The target is a bacterial monooxygenase: MSLHVVAELRAASGQEDRLRTTLEALIEPSLAEEGAISYQPFVDPNDPRHWVMVEEWTDNDALEAHFRTPHFQHAAKVLEDVLAEPLVVRRLTPA

The starting binder is a 115-residue nanobody: EVQLVESGGGLVQTGDSLRLSCAASGSSGIIFLMAWFRQAPGKQRELVARVWNDGDINYADFAKVRFTISRDTAKQTVYLQMSSLRPEDTAVYYCAVVDGYYRYWGQGTQVTVSS

Computed backbone of the complex, before any changes:
Amino acid sequence: MSLHVVAELRAASGQEDRLRTTLEALIEPSLAEEGAISYQPFVDPNDPRHWVMVEEWTDNDALEAHFRTPHFQHAAKVLEDVLAEPLVVRRLTPA
Amino acid sequence: EVQLVESGGGLVQTGDSLRLSCAASGSSGIIFLMAWFRQAPGKQRELVARVWNDGDINYADFAKVRFTISRDTAKQTVYLQMSSLRPEDTAVYYCAVVDGYYRYWGQGTQVTVSS
């Protein structure tokens, strides 16, 4: 059964462009991973600091492999300084 | 679920040294960041130092000269060696780790530096 992930991200004031570029840079490399089914950022049209990543992975092992990639680890370093608060993550299965 | 066990805090005098220790257990993935934060009464929690799984280290400006962070990856343990302690270093020191998308906090250990 596939694993769905919803991650909410909120940029610190003044970091909106860095958040956007960081998330956009993750799309192609993440979709190239063997276990990636979908990987899509959304931005709140009323708040450019508020982003939601909607992801689907074949299983939990695929998500763990994602965490080991250079593109994820580079992004995670940037996000540590860019986010106003820790990201909020939900791991979900279809109802 | 990652669990953090902190130790090494206490009451010391100005000029003393302390070593804080934090052991992480229960990770099923990669802990890519281990860090120390501190919070003095009435103040916001602030980064002291952090170490990434590739070995990169960052220090807050106040910590660069007097504090040293190190990591034992085999034991999944992070240390903070604090030297030349001052009363303004008095705070609760928190261990933090990031494992995948998740951040975990320790319970905190009190460091009190008397003048």

The site spans a helical stretch of the target from L63 to D81, strand residues V5, E55, V89 and R91, and loop residues P86 and L87. Numbering is sequential along each chain and follows no antibody scheme. Every structure and effect reported here is computed, and none is measured.

## Candidate 1: G100Y/Y101F/R103N

In the binder's CDR3, G100 grazes target F67 and F72, and R103 forms a salt bridge with target E80. Y101 lies against target V5, E55, F67, F72, L87 and V89 and hydrogen-bonds to E55. In mutant G100Y/Y101F/R103N, predicted binding is greatly diminished. No reliable pose emerges. Added bulk, the missing hydroxyl or the lost charge could each be responsible.

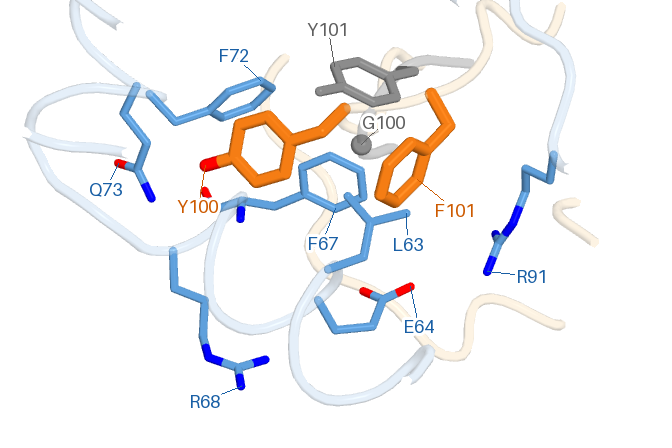
Y101F and G100Y are overlaid on the earlier pose near target F67, F72 and R91, with old side chains gray, new ones orange and target residues blue. In every panel, a dashed line is a polar contact in that particular model; the text counts only contacts that most of the models share.

## Candidate 2: D56E

D56, in CDR2, forms a salt bridge with target K77. Given D56E, the binder will likely bind about as well as before. E56 keeps the bridge, suggesting that either acid can reach the flexible lysine. The starting design remains the current lead.

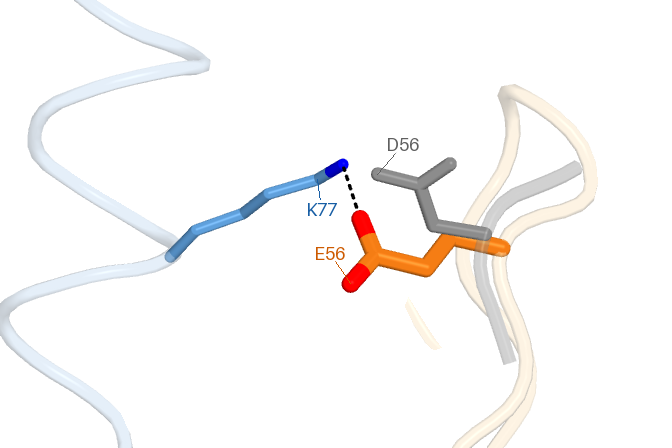
D56E is shown with target K77.

## Candidate 3: D56Q/V98I/G100N

D56 pairs with target K77, while in CDR3 V98 brushes target E80 and G100 brushes F67 and F72. The D56Q/V98I/G100N change seems to hurt predicted binding badly. The binder cannot be placed with confidence. A neutralized acid and a crowded CDR3 are both plausible causes.

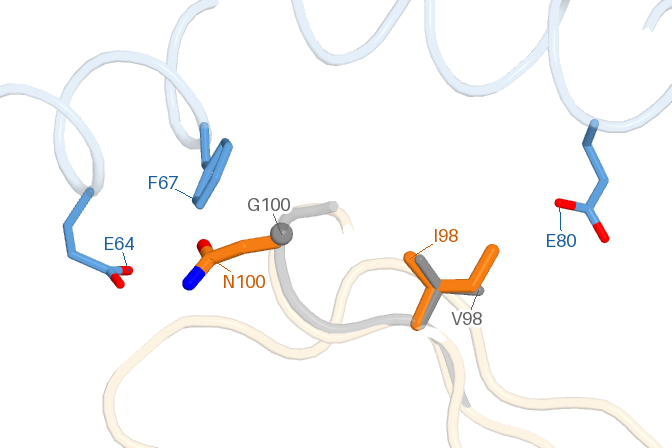
G100N and V98I are overlaid on the earlier pose near target E64, F67 and E80.

## Candidate 4: L33F

L33, in CDR1, rests on target E80. For the L33F variant, predicted affinity falls relative to the current lead. F33 still rests on E80, binder F32 gains target F67 and F72, and binder R50 gains a bridge to E80. Binder Y101 loses its packing against target E55, but these mixed shifts do not clearly explain the decline.

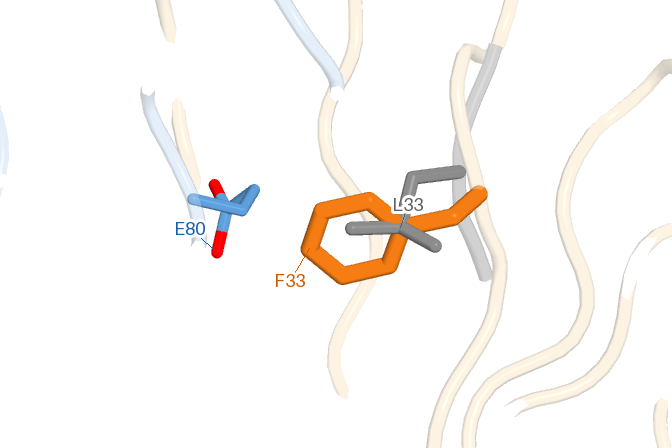
L33F is shown with target E80.

## Candidate 5: W52D

W52, in CDR2, lies against target K77 and E80. W52D likely disfavors complex formation strongly. The modelled pose becomes unreliable. Aspartate probably cannot replace the broad ring that covers these long side chains, and it may also repel E80.

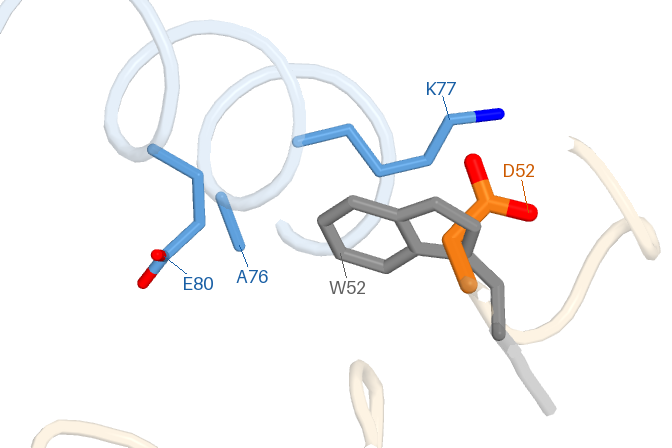
W52D is shown with target A76, K77 and E80.

## Candidate 6: D54I

D54, in CDR2, is the other salt-bridge partner of target K77. When the binder is modified through D54I, its predicted affinity falls sharply. No dependable pose is found. Isoleucine cannot pair with lysine, and its branched side chain may also fit the CDR2 turn poorly.

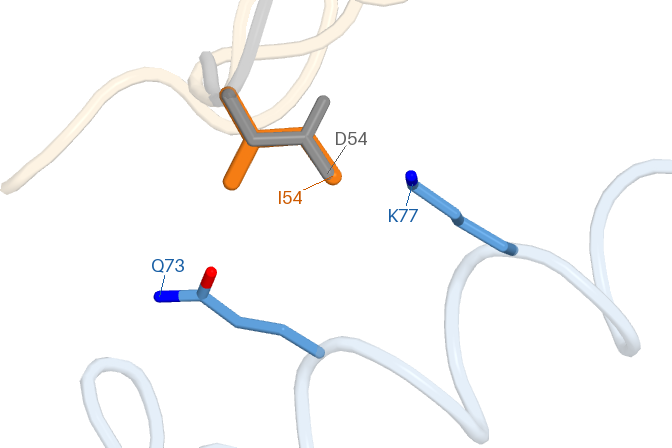
D54I is overlaid on the earlier pose near target Q73 and K77.

## Candidate 7: F32R/L33F/Y101L

In CDR1, F32 touches target A76 and L33 touches E80, while Y101 fills the largely hydrophobic patch around target V5, F67 and L87. In mutant F32R/L33F/Y101L, expected binding is severely diminished. The placement is uncertain. Arginine brings charge to a nonpolar surface and leucine lacks tyrosine's ring and hydroxyl, so either may add to the cost seen for L33F alone.

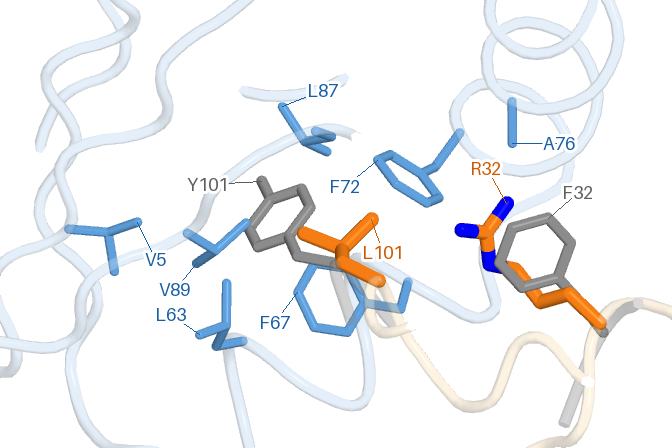
Y101L and F32R are shown with target V5, F67, F72, A76 and L87.

## Candidate 8: I30F/L33F/D56E

I30, in CDR1, contacts target R68, L33 contacts E80, and D56 bridges to K77. Given I30F/L33F/D56E, the binder will likely bind the target better, and this candidate becomes the current lead.

F30 spreads over target F67, R68 and Q73 and makes a backbone hydrogen bond to E64. F33 and E56 keep their partners. Binder F32 gains target F67 and F72, R50 moves its bridge from target D81 to E80, and Y101 stops packing against E55. Since L33F alone is unfavorable and D56E neutral, the larger ring at position 30 is a plausible contributor, but it is never tested alone and the swaps may act together.

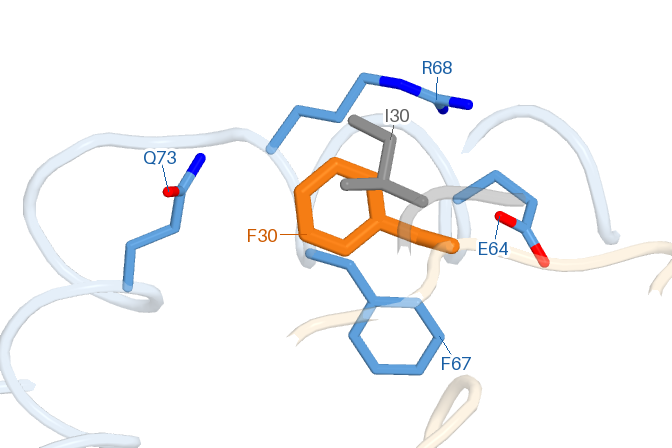
I30F is shown with target E64, F67, R68 and Q73.

## Candidate 9: G29T/D54E/E56F

G29, in CDR1, grazes target E64, and D54 and E56 both bridge to K77. The G29T/D54E/E56F change seems very damaging to predicted binding. No credible pose results. Lengthening one acid and removing the other may disrupt the pairing with K77, and threonine may constrain CDR1.

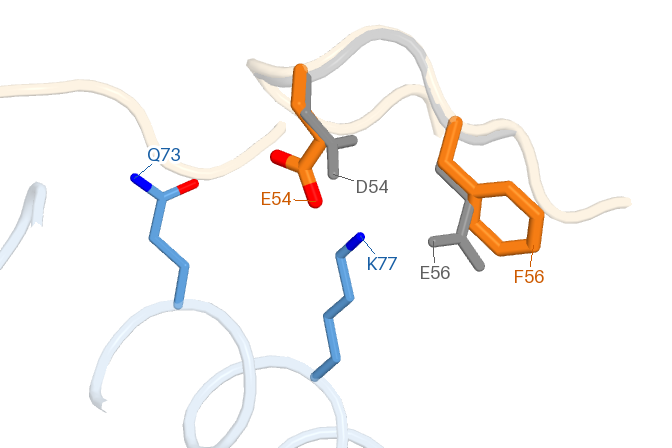
D54E and E56F are overlaid on the earlier pose near target Q73 and K77.

## Candidate 10: Y102D

In the current lead, CDR3 residue Y102 lies against target V89. For the Y102D variant, predicted affinity rises. D102 forms a salt bridge with target R91, which appears to outweigh the loss of both the V89 contact and binder F30's hydrogen bond to E64. The swap is carried forward.

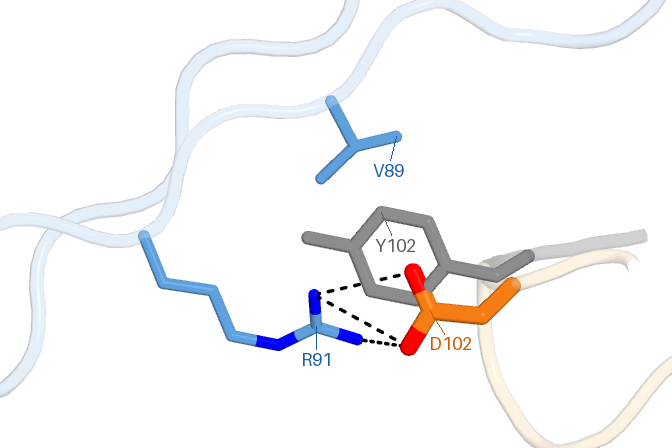
Y102D is shown with target V89 and R91.

## Candidate 11: G29P/F32M/D54N

G29 lightly touches target E64 and R68, F32 covers F67, F72, Q73 and A76, and D54 bridges to K77. G29P/F32M/D54N likely disfavors complex formation by a wide margin. P29 meets E64 and makes a backbone hydrogen bond to R68, and binder Y101 regains packing on target E55. However, M32 keeps only F72 and A76, and N54 scarcely reaches K77. The lost bridge and a stiffer CDR1 are possible causes that cannot be separated here.

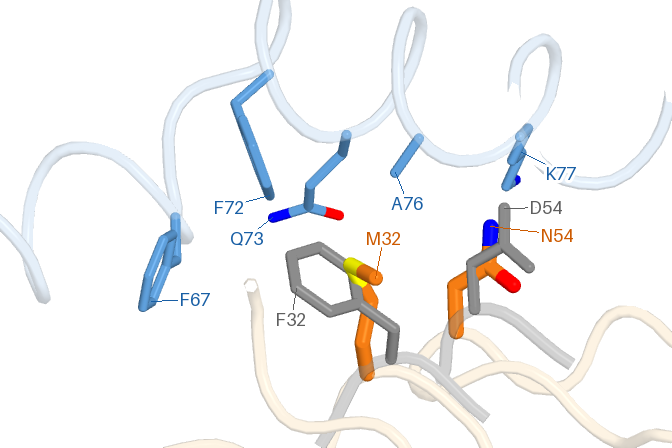
F32M and D54N are shown with target F67, F72, Q73, A76 and K77.

## Candidate 12: F33E

F33 sits against target E80. With the binder modified through F33E, its computed affinity falls steeply. E33 places a negative charge beside E80, and the resulting repulsion probably loosens the surrounding interface: binder F32 loses target F67, and W52 loses A76.

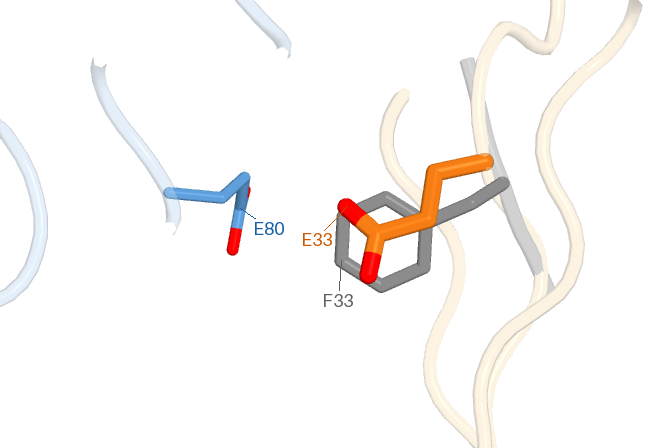
F33E is shown with target E80.

## Candidate 13: D99E

D99, in CDR3, has no persistent contact with the target. In mutant D99E, predicted binding is enhanced, and the swap joins the current lead. E99 has no persistent contact either, but binder F30 recovers its backbone hydrogen bond to target E64. An indirect effect on loop shape is possible, though the contacts do not establish one.

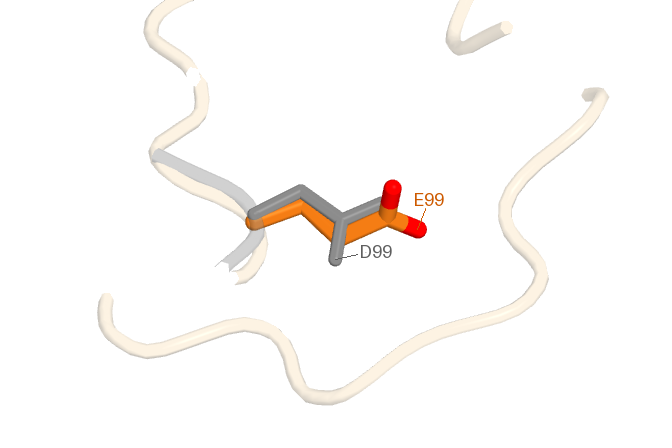
D99E is shown with no target residue close enough to draw.

## Candidate 14: F32V

F32 covers target F67, F72, Q73 and A76. Given F32V, the binder will likely bind much as before, and the current lead stands. V32 retains only A76. Binder F30 loses Q73 and trades its E64 hydrogen bond for packing, and W52 loses A76. Binder S28 gains a backbone hydrogen bond to target R68, so CDR1 may compensate by settling differently.

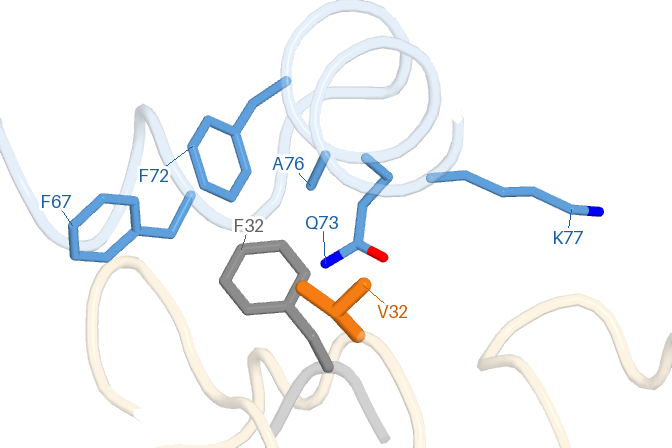
F32V is shown with target F67, F72, Q73, A76 and K77.

## Candidate 15: G29V

G29 makes only glancing contact with target E64 and R68. The G29V change seems to hurt predicted binding greatly. V29 presses against E64 and F67, while binder F30 loses its hydrogen bond to E64. The loop may need glycine's small size or backbone freedom.

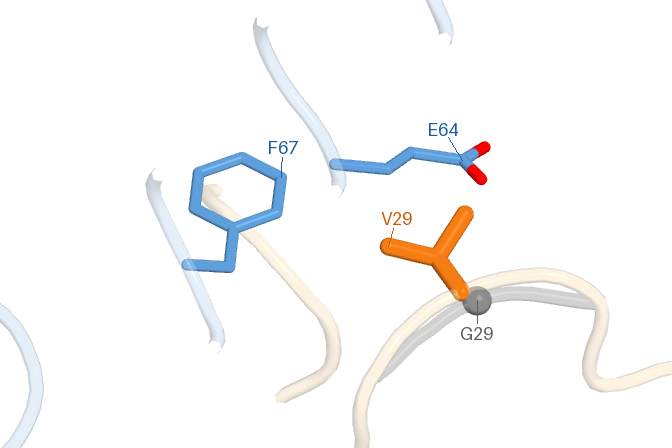
G29V is shown with target E64 and F67.

## Candidate 16: G29F

G29 again starts at the edge of target E64 and R68. For the G29F variant, predicted affinity falls far below that of the current lead. F29 contacts E64 and F67, and binder R50 regains a bridge to target D81. These additions do not explain the drop, which fits a need for glycine, since every candidate replacing G29 fares much worse.

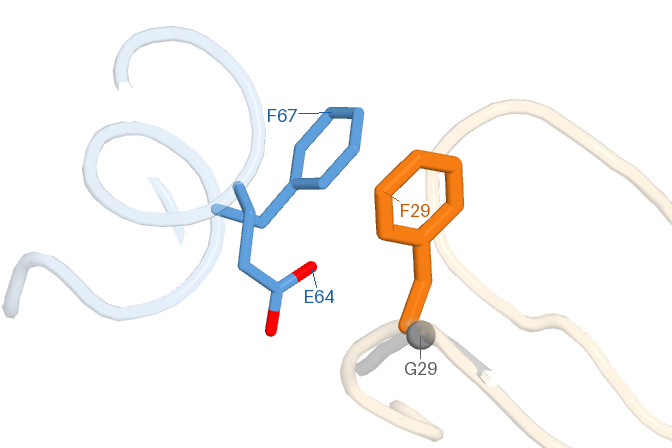
G29F is shown with target E64 and F67.

## The final design and the target's preferences

The best design is candidate 13, which carries I30F/L33F/D56E/D99E/Y102D. It has a confidently modelled interface and is predicted to bind far better than the start.

Its sequence is: EVQLVESGGGLVQTGDSLRLSCAASGSSGFIFFMAWFRQAPGKQRELVARVWNDGEINYADFAKVRFTISRDTAKQTVYLQMSSLRPEDTAVYYCAVVEGYDRYWGQGTQVTVSS

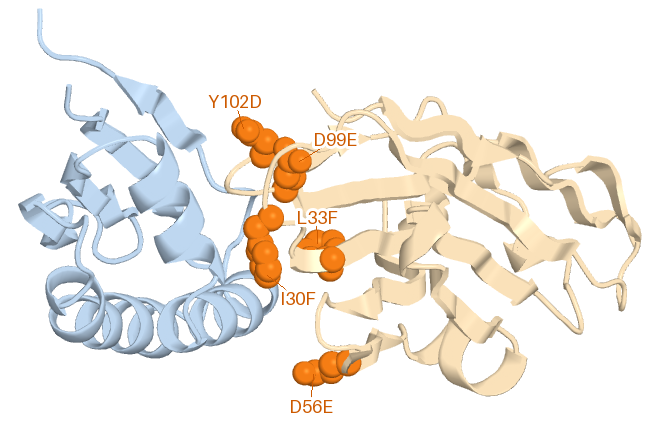
The final complex is shown with the target pale blue, the binder pale orange and the side chains that differ from the start as orange spheres.

The predictions favor aromatic packing flanked by complementary charges. Binder Y101 lies against target V5, L63, F67, L87 and V89 and hydrogen-bonds to E55, although it is never varied alone. W52 covers target A76, K77 and E80, and F30 covers F67, R68 and Q73. Position 32 accepts phenylalanine or valine, while F33 appears in an improved design only alongside other swaps.

Target K77 is best served by aspartate at binder position 54 and either acid at 56, and target R91 by aspartate at 102. Target E80 pairs with binder R50 and R103. Glutamate is preferred at binder position 99 despite its lack of steady contact.

The predictions argue against an acid at binder position 33 or 52, near target E80, against giving up D54, and against replacing G29, even when the new side chain adds contacts. Larger residues at binder position 100 also look risky, although that evidence comes only from combined swaps.